The target is an RNA-binding protein from a Candidatus Bathyarchaeota archaeon.

Target sequence: MRKTDRKSRGDLPTVRIGKRGITPSLIKEILKNLKKTGIVKVRILKTGFKDHTAEEIAMNIAEATDSNVTKMIGHTFTLRKAKR

Starting minibinder: PSREEELILEYQRLQRLLASSPRLDASILAAGRLSPEDEEYMKAIPRNVRRSARRNMRSVRRQLREVRAQ

Modelled complex:
């Protein structure tokens, strides 16, 4: 079974960033998924950008969650738990 | 791409991130009212992103010197 394959990533837990932006509860939810599976997909809703790029948002979330952005396509990015 | 090309692209990515980062603090993180503790926690995130980016740029610059010396 290929857990990191495209199909596996399509079934990953997905967290959405909406009009409230990056909040403590959003970060907690992402951390929970990273602890459970080591990887999480994040979708940025149109209202979640607030004049920022997906890269800016992804880097702030990765910093807050001690994770790495491993994939970025359009409005979606994937985080992988940092080694240590 | 070669190791050198990967490092150059990473350096340019970090430069772009630093150039665009200041507005993230005020806009993306000001989502409704937060407790003082939560507000301080959230404000630290973009500060830490900038600090990490600058640290990573120094590391990339060092690695480029090593690759070019080989």
């Amino acid at each position: 079974m290929r857990k990191t394959d495209r199909k596996s990533r399509g079934d990953l837990p997905t967290v959405r960033i909406g009009k409230r932006g990056i909040t403590p509860s959003l970060i907690k939810e992402i951390l929970k998924n990273l602890k459970k599976t080591g990887i999480v997909k994040v979708r940025i809703l149109k209202t979640g950008f607030k004049d920022h790029t997906a890269e800016e948002i992804a880097m702030n979330i990765a910093e807050a969650t001690d994770s790495n952005v491993t994939k970025m396509i359009g409005h979606t990015f994937t985080l992988r738990k940092a080694k240590r | 791409p070669s190791r050198e090309e990967e490092l150059i692209l990473e350096y340019q990515r970090l430069q772009r991130l630093l150039a665009s980062s200041p507005r993230l603090d005020a806009s993306i993180l000001a989502a409704g009212r937060l407790s003082p503790e939560d507000e301080e926690y959230m404000k630290a995130i973009p500060r830490n992103v900038r600090r990490s980016a600058r640290r990573n740029m120094r590391s990339v610059r060092r690695q480029l010197r090593e690759v070019r010396a080989q």

Every structure and binding outcome described here is a computational prediction rather than a measurement.

The I45T mutant is predicted to bind the target less avidly than its parent, the starting design. I45, in the binder's second helix, rests against the target's N60 and A64, whereas the threonine version cannot be placed on the target with confidence. A smaller, more polar side chain probably covers this patch less well.

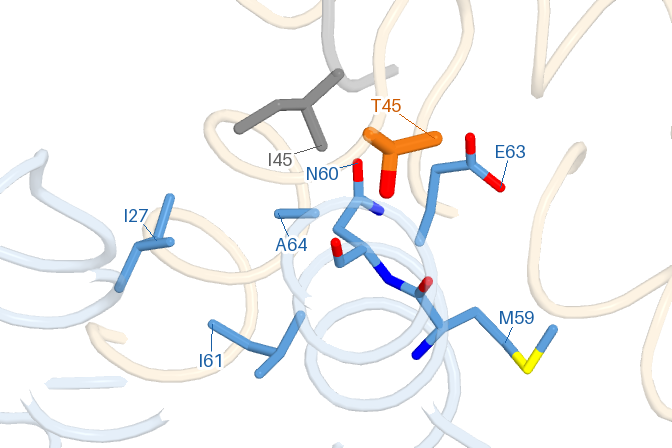
I45T overlaid on the parent's pose near target N60 and A64, with the old side chain gray, the new one orange and target residues blue. Only one of the repeated predictions is pictured each time, with dashes for its possible hydrogen bonds; the text counts only contacts that most of the models share.

In comparison to the parent, the binder carrying S21A shows a predicted loss of affinity. S21, in the first helix, has no consistent target contact, and the variant has no reliable pose, so the contacts do not explain why removing this hydroxyl matters.

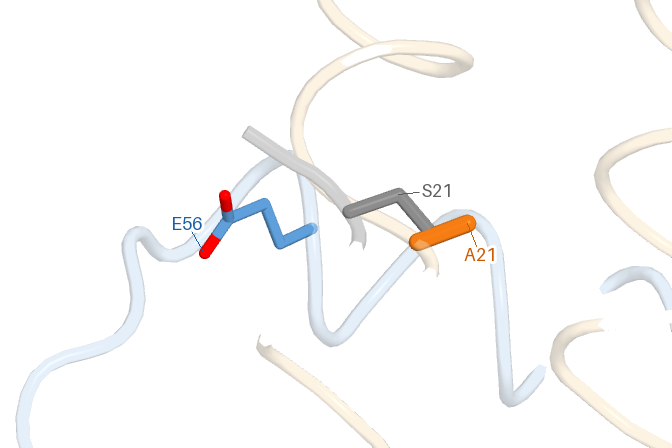
S21A overlaid on the parent's pose, near target E56.

With R16K, A31N and L34Y, the binder is expected to bind less avidly. R16 in the first helix has no lasting contact, while in the binder's loop A31 grazes the target's R20 and T23, and L34 brushes its P24. The variant's placement is uncertain, and no single change can be blamed.

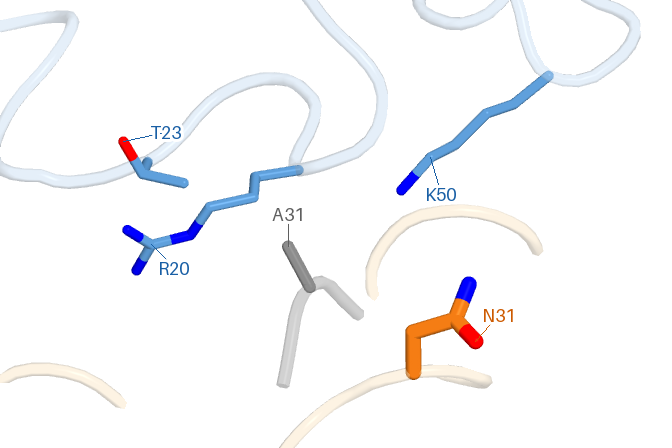
A31N overlaid on the parent's pose, near target R20, T23 and K50.

The N48H variant is predicted to show weaker binding than the parent. N48, in the second helix, lies against the target's E63. Its bulkier replacement may fit poorly there, though no trustworthy pose emerges to show this.

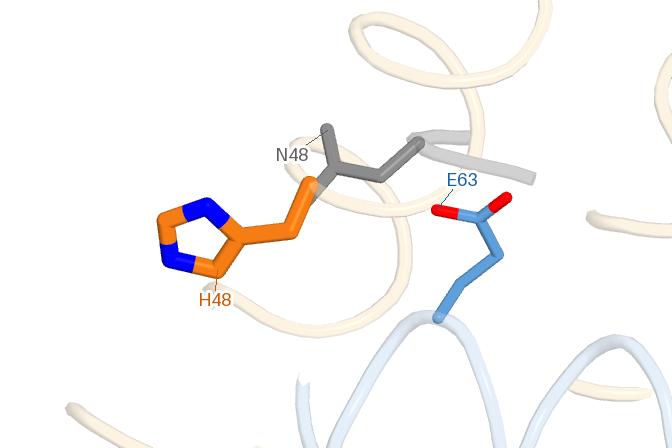
N48H beside target E63.

The L24I, D25E, N56K mutant is expected to bind far more avidly than the parent, and it becomes the new parent. In the first helix, I24 keeps the leucine's contacts with the target's H52 and N60 and adds its I57, while position 25 has no steady partner before or after. In the second helix, K56 forms a salt bridge with the target's E63 where the asparagine had no regular contact.

The pose also shifts. The binder's S20 moves its hydrogen bond from target E56 to N60, and its L17 gains target N60 and E63, while its M42 loses target I27 and its I45 loses target N60. Better hydrophobic fit and the new charge pair are plausible causes, but their contributions cannot be separated.

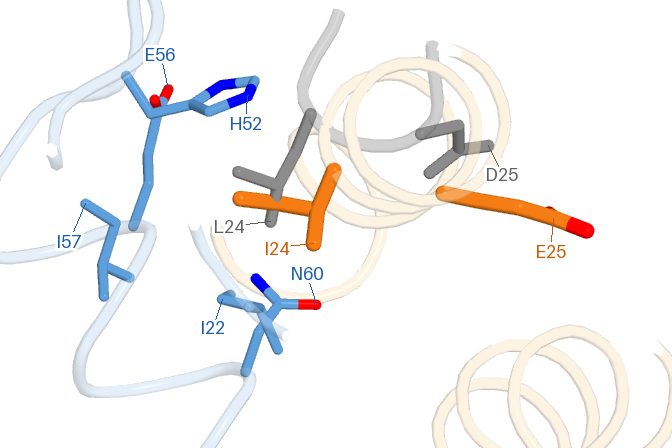
L24I and D25E, with target H52, I57 and N60.

In comparison to the parent, the binder carrying R23K shows essentially no change in predicted affinity, and the parent stays. Either side chain reaches from the first helix to form a salt bridge with the target's E56, suggesting that the charge matters more than the group carrying it.

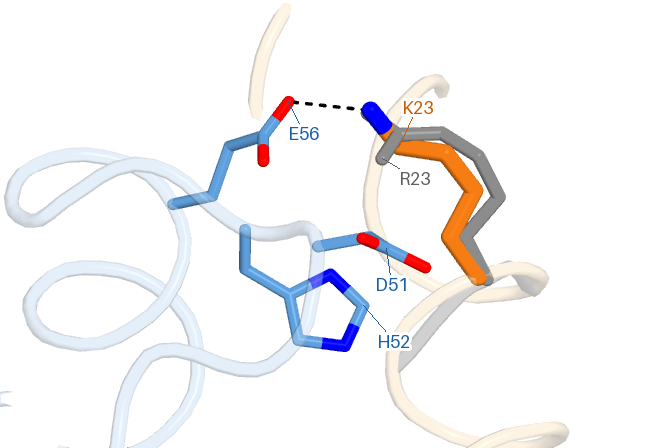
R23K near target D51, H52 and E56.

With S21N, A31P and K56Y, the binder is predicted to bind far less avidly. In the parent, S21 only skims the target's N60, A31 skims its R20, and K56 pairs with its E63. The variant has no dependable pose. Losing the lysine's charge is a reasonable suspect, but the other changes could contribute.

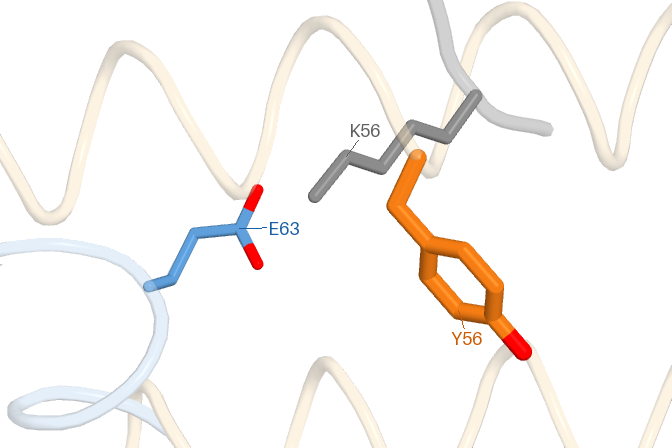
K56Y overlaid on the parent's pose, beside target E63.

The Y41F variant is expected to show weaker binding than the parent. Y41, in the second helix, leans on the target's P24, while phenylalanine contacts its I27 and K28 instead. The hydroxyl may favor a better ring placement, although no hydrogen bond from it to the target is evident.

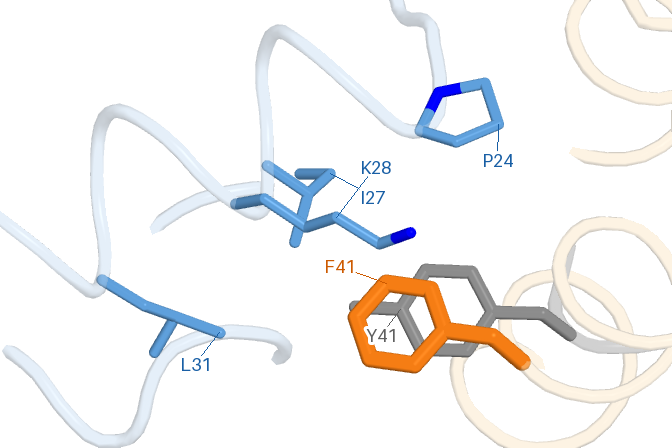
Y41F among target P24, I27, K28 and L31.

The I45S mutant is predicted to bind far less avidly than the parent. I45 now sits against the target's I27 and A64, both nonpolar, and serine leaves the complex without a convincing pose. Together with the threonine result, this suggests that the site needs hydrophobic bulk.

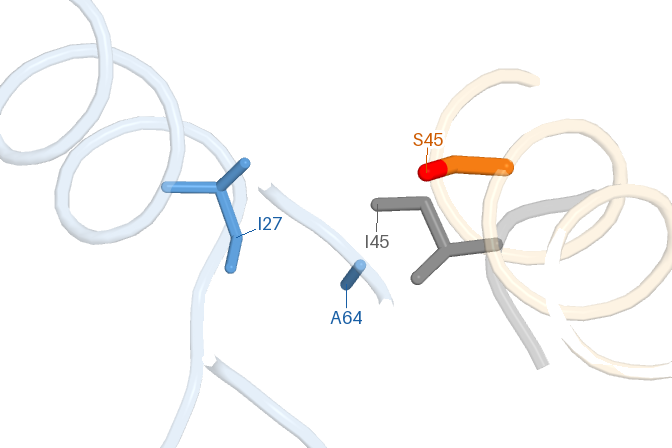
I45S overlaid on the parent's pose, near target I27 and A64.

In comparison to the parent, the binder carrying A31P alone shows a predicted gain in affinity, and the change is carried forward. Alanine grazes the target's R20 and proline has no steady contact, so contacts do not explain the gain. Proline restricts the backbone and may steady the binder's loop. The earlier loss with S21N, A31P and K56Y therefore probably owes more to the other two changes, or to the combination.

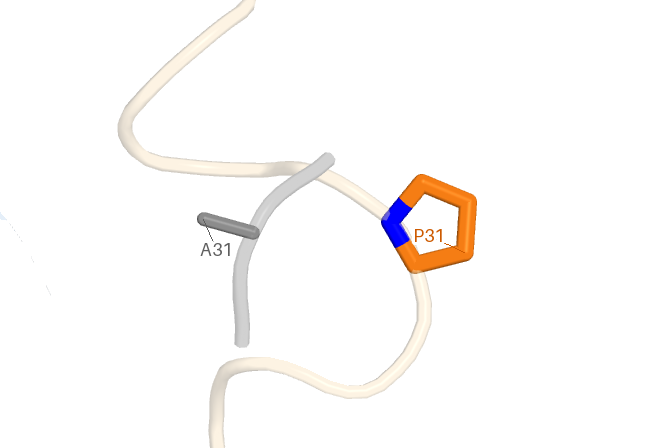
A31P with the old binder overlaid on the new pose, and no target residue close enough to draw.

With Y41E, the binder is expected to bind far less avidly. Glutamate still touches the target's P24, but elsewhere the binder's R13, D38 and M42 lose their contacts with target M59, P24 and I22, respectively. A flexible, charged side chain is probably a poor substitute for a ring on this largely nonpolar surface.

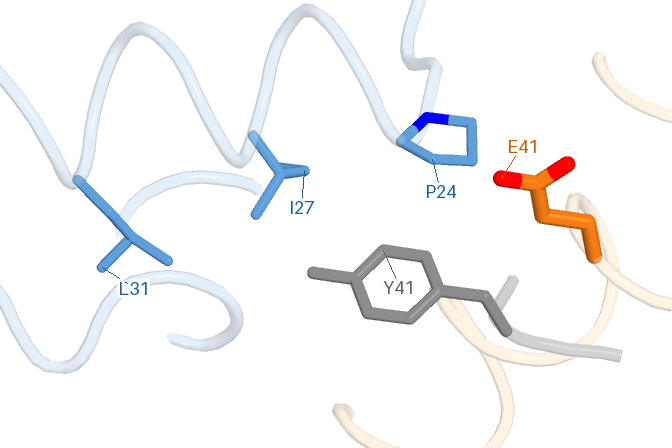
Y41E near target P24, I27 and L31.

The Y41F variant, now made on the parent containing P31, is predicted to show much weaker binding. Phenylalanine keeps the target's P24 and adds its I27 and K28, and the binder's D38 gains a salt bridge with that same lysine. These additions do not explain the loss, and they show that more contacts need not mean a better design.

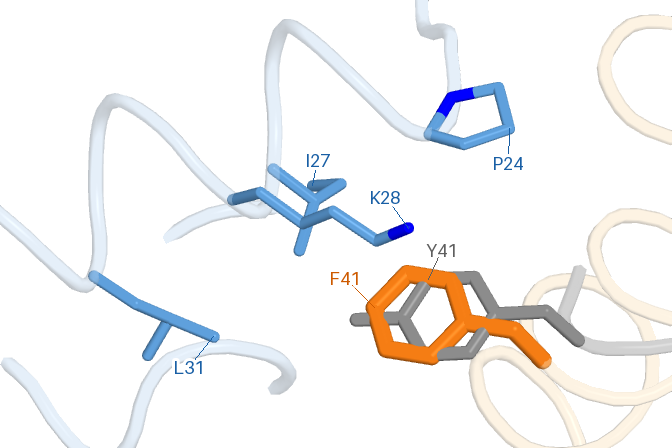
Y41F with target P24, I27, K28 and L31.

The R23E mutant is expected to bind far less avidly than the parent. The change replaces the positive partner of the target's E56 with another acid, and no credible pose remains. Since lysine is tolerated here, a lost salt bridge compounded by charge repulsion is the likely explanation.

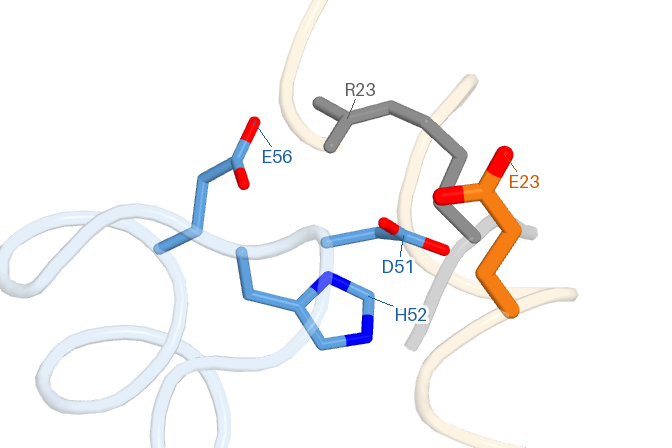
R23E near target D51, H52 and E56.

In comparison to the parent, the binder carrying P46F shows a computed gain in affinity and takes over as parent. The proline in the second helix has no stable contact, whereas phenylalanine lies against the target's N60. The binder's I24 also gains target E56 and its I45 gains target A64, although its M42 loses target I22. The ring may fill unused space, and removing a proline may also make the helix more regular.

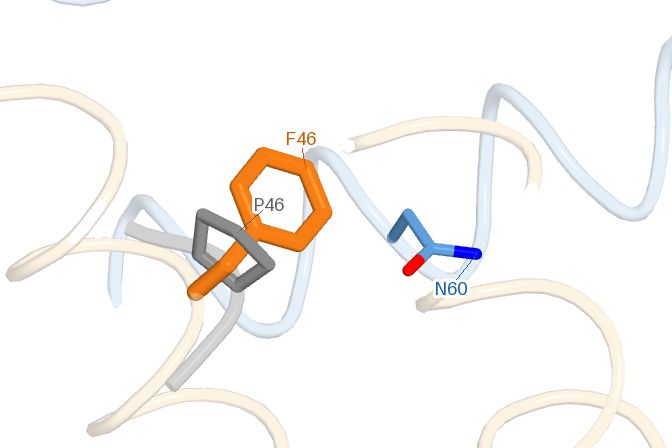
P46F beside target N60.

With I24F, F46A and K56Y, the binder is predicted to bind far less avidly. F24 keeps the target's H52 and N60 and trades its E56 for I22 and I57. A46 no longer reaches target N60, and Y56 gives up the salt bridge with target E63. The binder's S20 also loses its hydrogen bond to target N60. New contacts from the binder's R23 to the backbone of target D51, and from its S27 to target H52, apparently cannot compensate. Any of the three changes could be responsible.

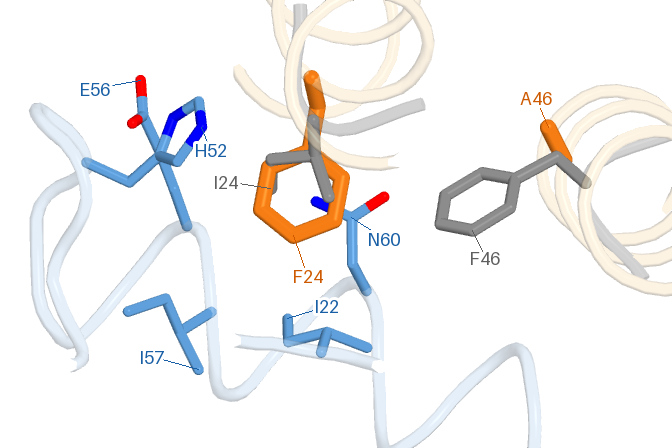
I24F and F46A, with target I22, H52, E56, I57 and N60.

The I24N variant is expected to show much weaker binding than the parent. I24 nestles among the target's H52, E56 and N60, while the asparagine version cannot be positioned reliably. Although those neighbors are polar, their carbon-rich parts offer a packing surface that probably suits a hydrophobic side chain better than an amide.

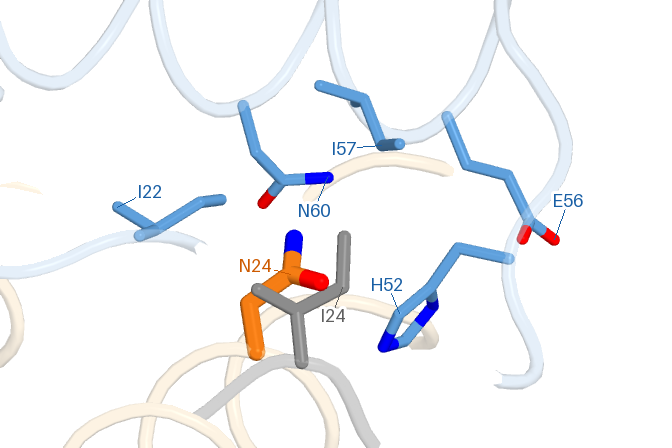
I24N among target H52, E56 and N60.

The L17M, S20A, I28L mutant, altered throughout the first helix, is predicted to bind far less avidly than the parent. M17 retains the target's M59, N60 and E63 and adds a backbone hydrogen bond to N60, and L28 still touches the target's I22. A20 stays against target E56 but cannot make the serine's hydrogen bond to target N60, which the binder's S21 now bonds to. Losing the S20 hydroxyl or reshaping the two hydrophobic side chains may be costly, but this variant cannot tell us which.

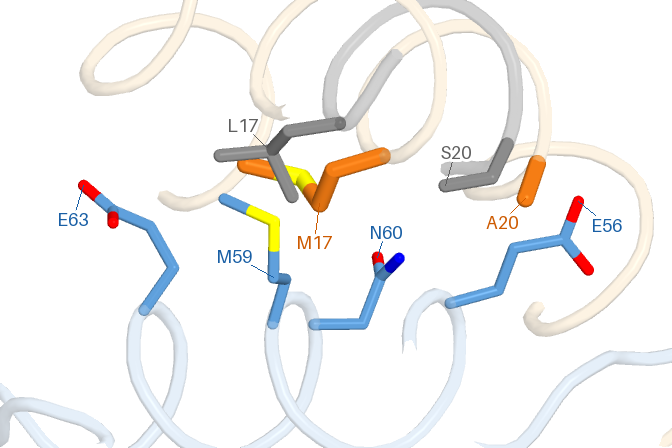
L17M and S20A, with target E56, M59, N60 and E63.

In comparison to the parent, the binder carrying L17F shows a predicted loss of affinity. Both side chains contact the target's M59, N60 and E63, but the surroundings rearrange. The binder's R13 leaves target M59 for a salt bridge with E63, its R16 picks up target M59, and its S27 gains target H52. In the second helix, the binder's Y41 loses target I27 and its M42 loses target T23. The larger ring may nudge the binder out of its best fit.

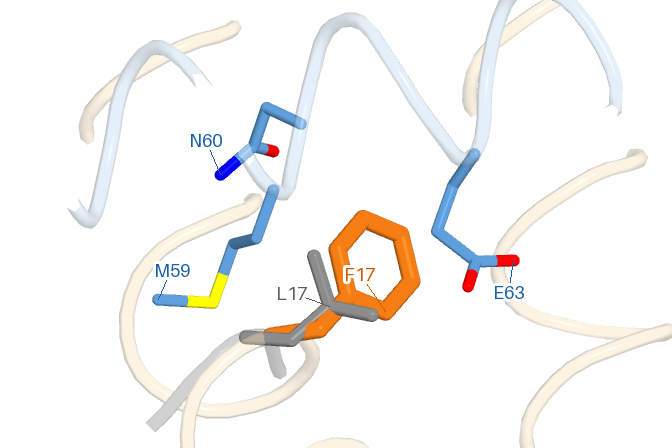
L17F against target M59, N60 and E63.

The best design overall carries L24I, D25E, A31P, P46F and N56K. It has a confidently modelled interface and is predicted to bind far more strongly than the starting design.

Final sequence: PSREEELILEYQRLQRLLASSPRIEASILAPGRLSPEDEEYMKAIFRNVRRSARRKMRSVRRQLREVRAQ

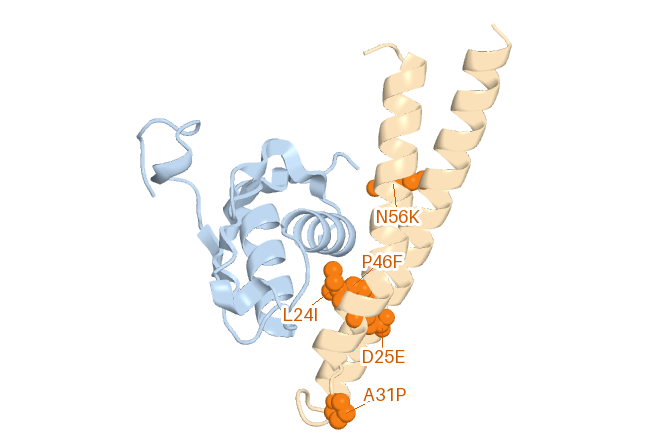
The final complex, with the target pale blue, the binder pale orange and side chains that differ from the start shown as orange spheres.

The predictions favor a binder that combines close hydrophobic packing with positive charges facing the target's acidic helix. Around the target's N60, they favor leucine at binder position 17, isoleucine at 24 and phenylalanine at 46, with the binder's S20 supplying a hydrogen bond, although that serine's value is not tested alone. Position 45 does best with hydrophobic bulk against target A64. Position 41 prefers tyrosine over the target's P24, I27 and K28, and the binder's I28 and M42 cover the neighboring target residues I22 to P24.

Among the charges, binder position 23 appears to need arginine or lysine opposite target E56. The binder's R16 pairs with target E55 and its K56 with target E63, though neither is changed in isolation. In the loop, proline is favored at 31 despite having no steady contact.

The predictions argue against small polar residues at binder positions 24 and 45, acids at 23 and 41, phenylalanine at 17 or 41, histidine at 48 and alanine at 21.